# Varying a minibinder against UPF0235 protein MGMSRv2__3006

The target is UPF0235 protein MGMSRv2__3006, from Alphaproteobacteria.

Target sequence: MSQVPYSVTAQGLRVFIRLTPKGSRNKIDGLAAEADGGMVLKASVTAVPEDGKANAALIKMLAKEWRVAKSDFEIVAGATDRRKTVLISGDGAEMAARLDQWMAKRS

Starting minibinder sequence: SSEEERAGRFILRLLRDDPRLYRRFRRLYRRNPRARRYFYELVRRNPRSLVQLKRQNPGVFRWYMQSEMNEFEEQQ

A model of the two together, with the target as the first chain:
Amino acid sequence: MSQVPYSVTAQGLRVFIRLTPKGSRNKIDGLAAEADGGMVLKASVTAVPEDGKANAALIKMLAKEWRVAKSDFEIVAGATDRRKTVLISGDGAEMAARLDQWMAKRS
Amino acid sequence: SSEEERAGRFILRLLRDDPRLYRRFRRLYRRNPRARRYFYELVRRNPRSLVQLKRQNPGVFRWYMQSEMNEFEEQQ
């Protein structure tokens, strides 16, 4: 099972998210292991889930946090589900290294 | 139970090089039967995954353990 909340692909980095909409604040909350043993990044947004609003808020928050253009993000799985996969287009290995450094600062 | 105690000692070994997380976990483990159960279940689910995570991604391991301790305490 994956021990990090992402996988590198030819198109970029796929990041595994569990999103809670209508939360009290926009925040990247931490890590969780899913029942299948896969790791996900927990995130909360204040936006409602309807009409892609929570998805747009998620992308805005991640883009700001990771200093990546919003146009490089795409939800490639789970658009209507709490568990989502977000693709960050580009050099997946480079982005993985950046996220490793970013995650290490969170502890 | 003895299985819960072994799981707690296993986690303490993994946290030995991070004194703040070590002390935080030890306090939870020793003082709280619900914490012992919570972290036993975490280890039982996939015991090799914690060792592999620490070895391969130590920063992610630390953040994950912190996240789980936070989650447990929020449930209290």

All structures and mutation effects described here come from computational prediction, not from measurement.

## Binder helices 3 and 4

What does histidine in place of Ser67, in binder helix 4, do to the starting design?

Prediction: Computed binding goes down. Ser67 sits against target Gly30 and Leu31 and hydrogen bonds to the Leu31 backbone. The variant cannot be placed reliably, but a ring is plausibly too bulky for a spot so close to the target's strand. The starting design remains the current lead.

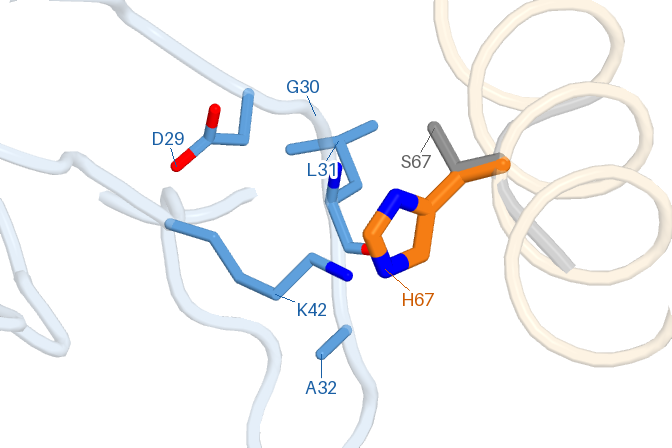
Histidine (orange) in place of Ser67 (gray), laid onto the earlier pose, with target residues including Gly30, Leu31 and Lys42 in blue. These views use one predicted model apiece and draw its polar contacts as dashes; only those that persist from model to model count as bonds in the text.

How does glutamate in place of Gln52, in binder helix 3, fare?

Prediction: The mutation is predicted to be tolerated, with binding about the same. Gln52 has no steady partner at this stage, while glutamate rests against target Gln3. That contact with a loop brings no evident benefit, and Gln52 stays.

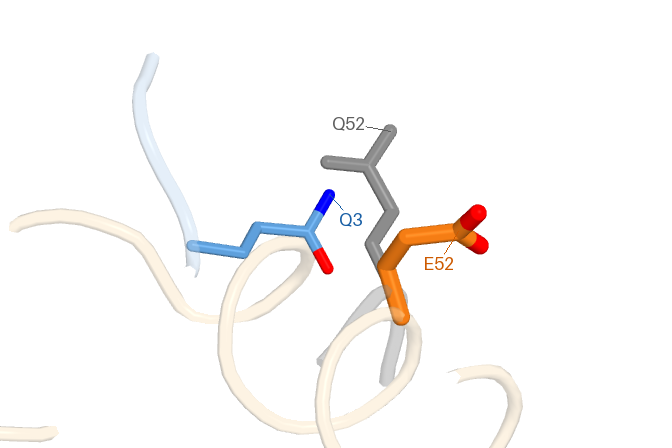
Glutamate in place of Gln52, beside target Gln3.

What about tyrosine in place of Ser49, also in binder helix 3?

Prediction: This variant is expected to be a weaker binder and is set aside. Ser49 only grazes target Gln3. There may be too little room for an aromatic ring, though the variant's modelled arrangement is too uncertain to tell.

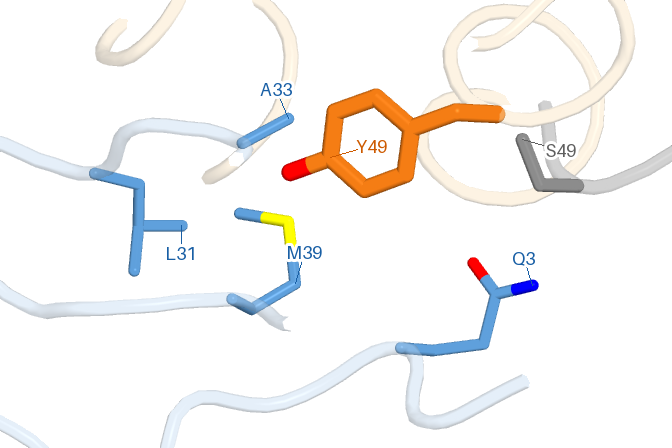
Tyrosine in place of Ser49, with target Gln3, Leu31, Ala33 and Met39.

What follows from lysine in place of Gly59 together with methionine in place of Tyr64, both in binder helix 4?

Prediction: The pair is predicted to be damaging, and neither is kept. Gly59 lies at the fringe of target Met103, Ala104 and Ser107, while Tyr64 covers target Leu31, Ala32, Ala33 and Met39. Removing the ring from that nonpolar patch could hurt, as could crowding at position 59. No dependable structure emerges, and the two effects cannot be separated.

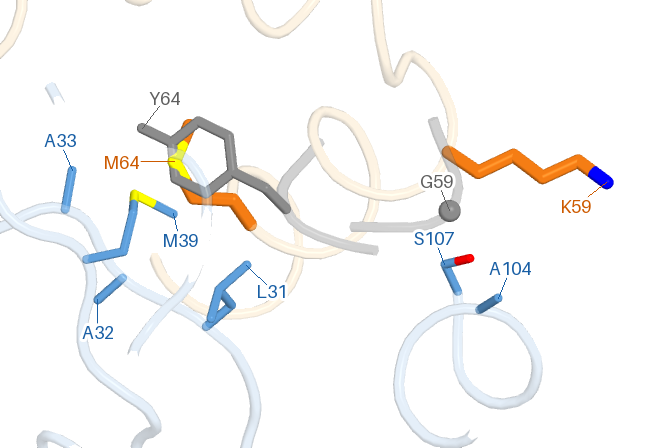
Methionine in place of Tyr64 and lysine in place of Gly59, with target residues including Leu31, Met39, Ala104 and Ser107.

How does binder helix 3 respond to proline in place of Arg45 plus isoleucine in place of Leu53?

Prediction: The variant is predicted to bind worse, so the current lead stands. Arg45 brushes target Ala33, and Leu53 leans on target Gln3; where their replacements sit is unclear. Proline lacks the backbone NH used in helical hydrogen bonds, and β-branched isoleucine suits helices less well than leucine, so either might disturb this segment.

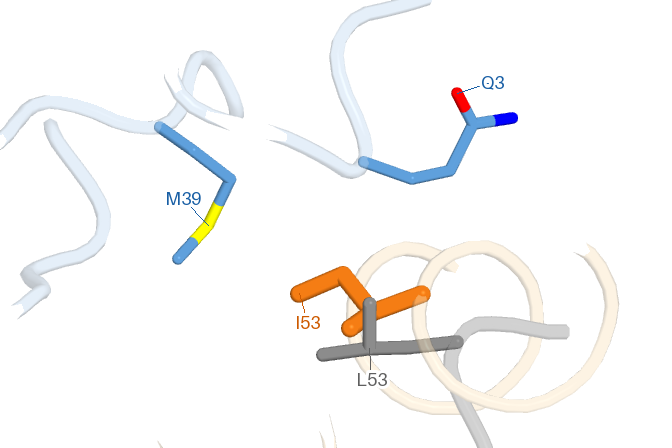
Isoleucine in place of Leu53, with target Gln3 and Met39.

## Along the target strand around Leu31

What happens with methionine in place of Asn46 in binder helix 3 and phenylalanine in place of Tyr64 in helix 4?

Prediction: Computed binding goes up, and both mutations enter the current lead. Asn46 has no consistent contact, whereas Met46 reaches target Ala33. Phe64 covers the same target residues as tyrosine, and binder Arg45 now meets target Ala35. A more hydrophobic face probably suits this patch, but this variant alone cannot assign the credit.

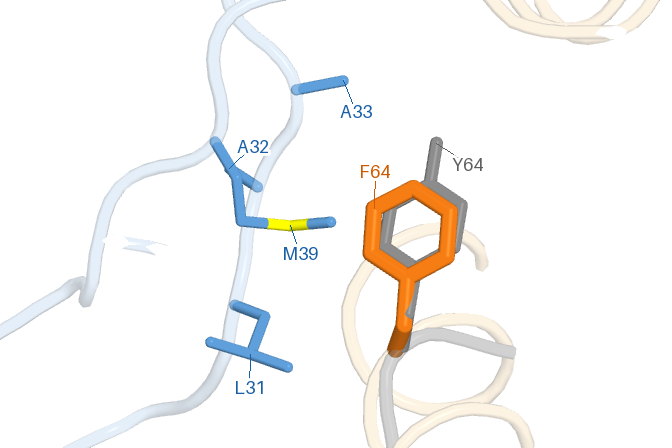
Phenylalanine in place of Tyr64, with target Leu31, Ala32, Ala33 and Met39.

What is the effect of arginine in place of the binder's Ser67?

Prediction: The variant is predicted to bind far worse and is dropped. Serine fits against target Gly30 and Leu31 and bonds to the backbone, while arginine yields no trustworthy complex. Histidine and arginine can both donate hydrogen bonds, so their shared problem is probably size.

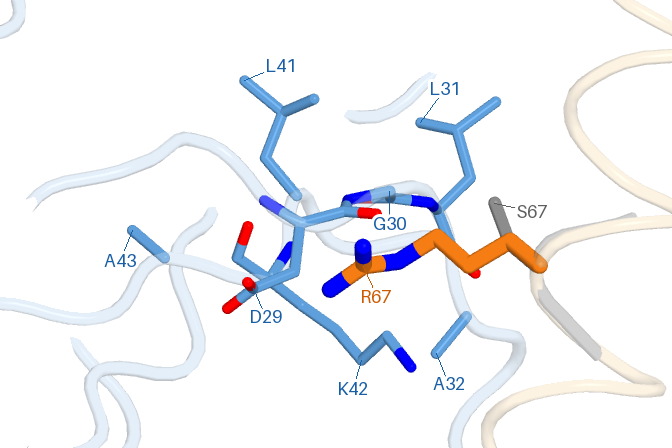
Arginine in place of Ser67, laid onto the earlier pose, with target residues including Gly30, Leu31, Leu41 and Lys42.

And glutamine in place of Glu68, the next residue in binder helix 4?

Prediction: This mutation is predicted to be advantageous and is carried forward. Glu68 hydrogen bonds to the backbone of target Ala33, whereas Gln68 bonds to that of Leu31. Binder Ser49 also loses its contact with target Gln3. An amide can donate as well as accept hydrogen bonds and carries no charge, which may suit the strand's exposed backbone.

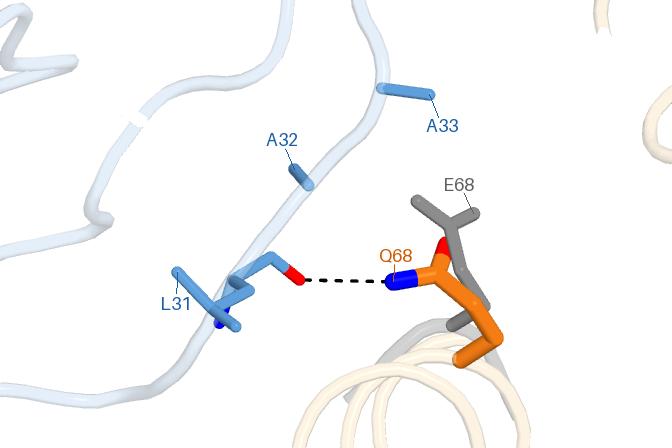
Glutamine in place of Glu68, with target Leu31, Ala32 and Ala33.

## Across the target's strands and C-terminal helix

What does arginine in place of Trp63 do in binder helix 4?

Prediction: Computed binding goes down sharply, so Trp63 stays. Its indole spans target Gly30, Leu31 and Leu41 in the strands and Trp102, Met103, Arg106 and Ser107 at the C-terminal end. The variant has no well-defined binding mode. Arginine probably cannot replace that broad nonpolar surface, and it would bring positive charge near target Arg106.

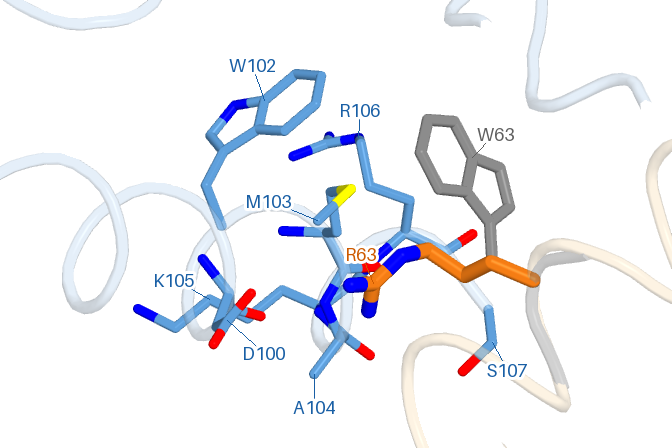
Arginine in place of Trp63, laid onto the earlier pose, with target residues including Trp102, Met103, Arg106 and Ser107.

How does asparagine in place of Glu71, farther along binder helix 4, compare?

Prediction: The variant is expected to be a stronger binder and becomes the current lead. Glu71 forms salt bridges with target Arg18 and Lys42. Asn71 instead hydrogen bonds to Lys42 and the target's Leu31 backbone, while binder Glu74 takes up a salt bridge with Lys42. The shorter amide seems to add a hold on the strand while a neighbour preserves charge pairing.

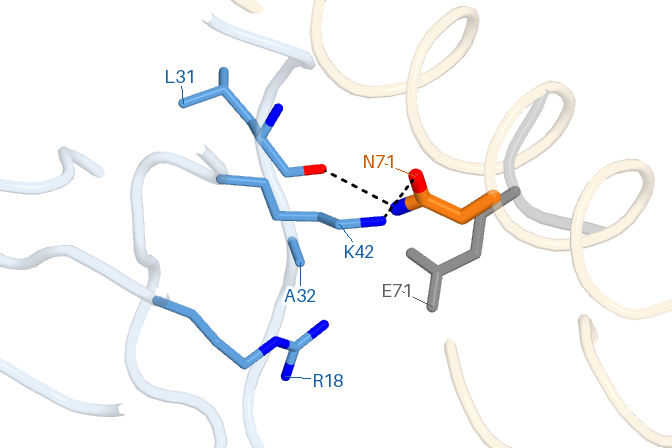
Asparagine in place of Glu71, with target Arg18, Leu31, Ala32 and Lys42.

What comes of lysine in place of Asn57, in the binder loop between helices 3 and 4?

Prediction: The variant is predicted to bind far better, and Lys57 is kept. Asn57 only just reaches target Asp100. Lysine lies against target Val4 and Asp100 and forms a salt bridge with the latter. Its long hydrocarbon stem and charged tip appear to match this pairing of a nonpolar residue and an acid.

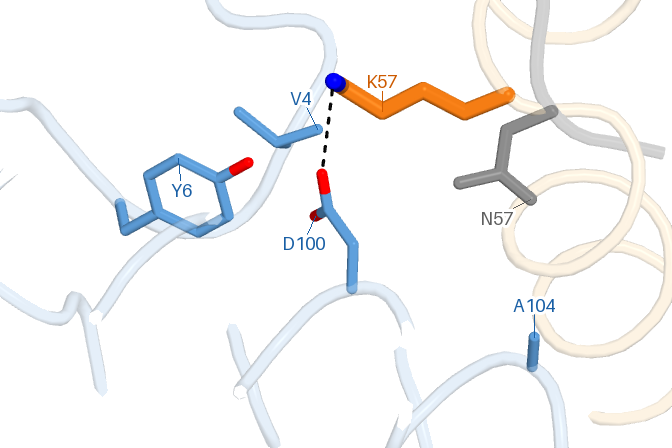
Lysine in place of Asn57, with target Val4, Tyr6, Asp100 and Ala104.

What if the binder carries isoleucine in place of Gln68?

Prediction: The mutation is predicted to be damaging and is not adopted. Isoleucine's side chain cannot make glutamine's hydrogen bond to target Leu31 and finds no lasting contact. Binder Asn71 also loses its hydrogen bonds, and binder Arg45 leaves target Ala35. New contacts from binder Tyr38 to the target's Ala33 backbone and from binder Met46 to target Met1 apparently do not compensate.

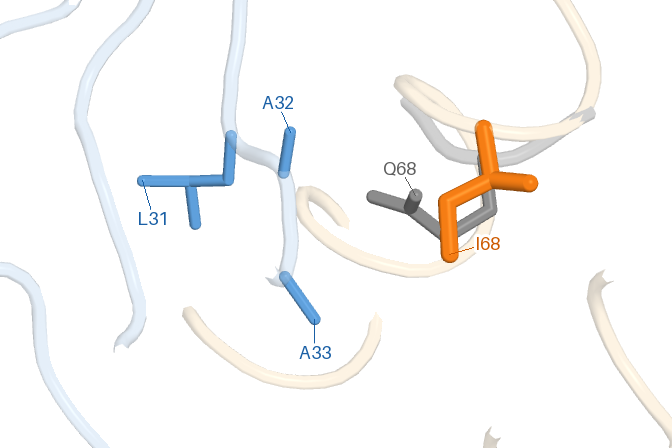
Isoleucine in place of Gln68, with target Leu31, Ala32 and Ala33.

How does tyrosine in place of the binder's Phe64 fare on its own?

Prediction: Computed binding goes down, so Phe64 remains. Both rings touch target Leu31 and Met39, but tyrosine loses Ala33, and the salt bridge from binder Glu74 to target Lys42 disappears. The hydroxyl may fit poorly on this nonpolar patch, which suggests that phenylalanine contributes to the earlier gain it shares with Met46.

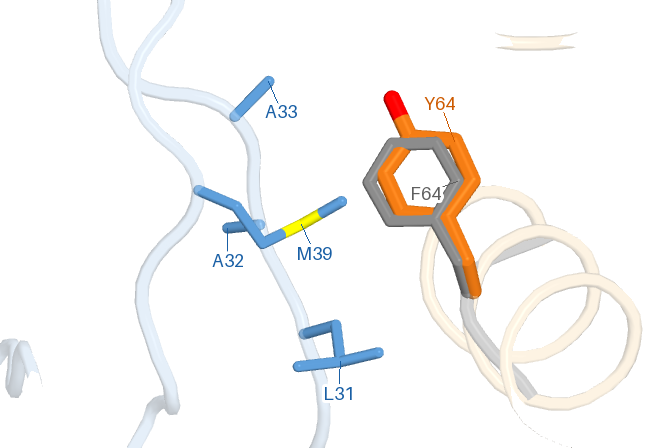
Tyrosine in place of Phe64, with target Leu31, Ala32, Ala33 and Met39.

## The rim of the interface

What results from methionine in place of Arg45 and methionine in place of Lys57 in the binder?

Prediction: A weaker binder is expected, and the current lead is unchanged. Met45 still touches target Ala35 but lacks arginine's hydrogen bond to the target's Glu34 backbone. Met57 still touches target Val4 and Asp100 but cannot form the salt bridge. Since the packing survives, the lost polar interactions are the likely cause, although neither mutation is tested alone.

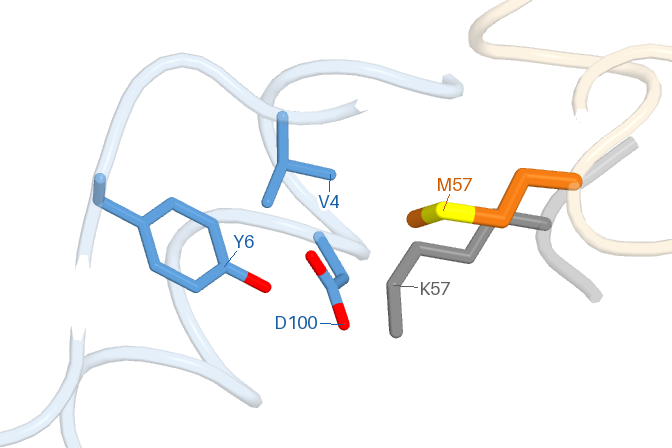
Methionine in place of Lys57, with target Val4, Tyr6 and Asp100.

What about valine in place of Arg62, in binder helix 4?

Prediction: Computed binding is essentially unchanged. Arginine skims target Ser107, and valine settles against it. Closer contact with this terminal residue seems to add little, and Arg62 is retained.

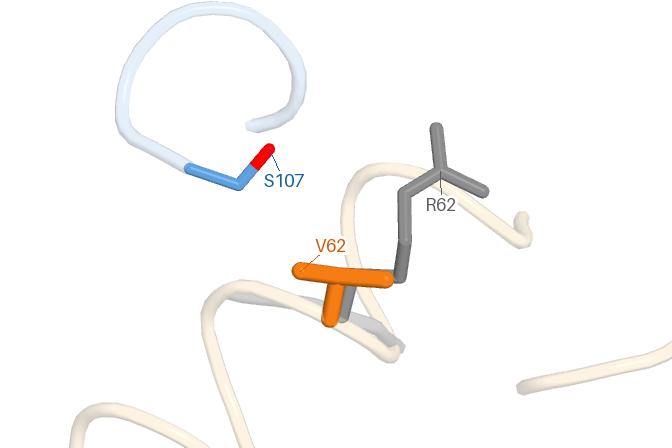
Valine in place of Arg62, beside target Ser107.

What does glutamate in place of Gln66 do, one turn along the same binder helix?

Prediction: It is predicted to be tolerated, with no clear gain, so Gln66 stays. Glutamine makes only glancing contact with target Arg106 and Ser107, while glutamate hydrogen bonds to Ser107. At the end of the target chain, such a bond may do little more than replace one with water.

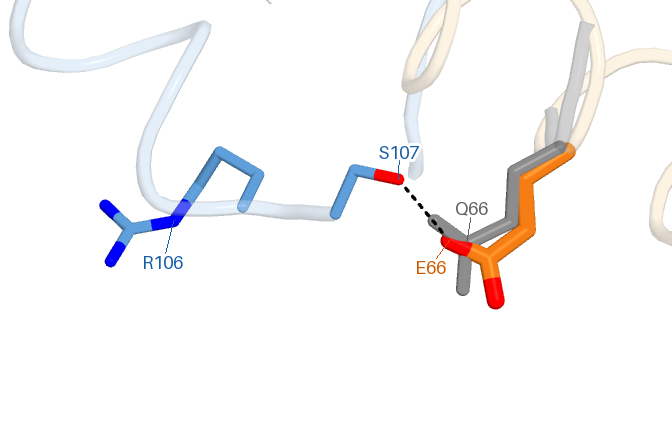
Glutamate in place of Gln66, with target Arg106 and Ser107.

## The whole interface

The best design of the series is predicted to bind far better than the start. It carries Met46, Lys57, Phe64, Gln68 and Asn71.

Final sequence: SSEEERAGRFILRLLRDDPRLYRRFRRLYRRNPRARRYFYELVRRMPRSLVQLKRQKPGVFRWFMQSQMNNFEEQQ

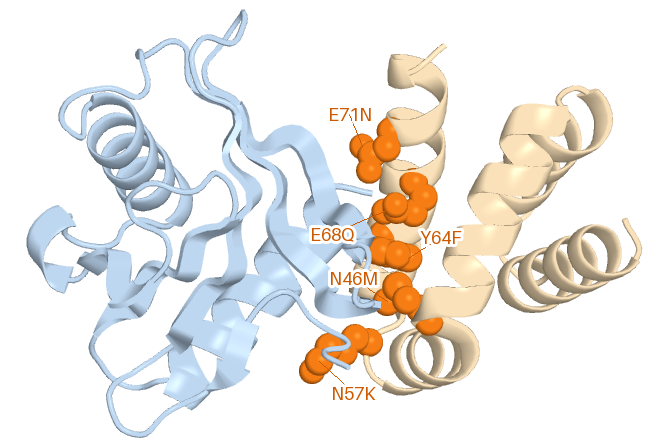
The final complex, with the target in pale blue, the binder in pale orange and the side chains that differ from the start as orange spheres.

The predictions favor a nonpolar centre on binder helix 4. Trp63 bridges the target's strands and C-terminal helix, Val60 rests on target Met103, and Phe64 covers target Leu31, Ala33 and Met39, where it is preferred to tyrosine. Alongside, they favor neutral polar side chains that hydrogen bond to the target's Leu31 backbone: a small serine at binder position 67 and amides at 68 and 71.

Around this centre, the favored design pairs binder Lys57 with target Asp100 and binder Glu74 with target Lys42. Binder Arg45 meets target Glu34 and Ala35, and binder Gln52 and Leu53 lie against target Gln3. Binder Met46 shows no steady contact in the final complex, so its own value is unresolved.

The predictions argue against bulky residues at binder position 67, arginine at 63, tyrosine at 49, isoleucine at 68, and removing the positive charges at 45 and 57 together. The added contacts tried with target Gln3 and Ser107, near the chain ends, bring no computed benefit.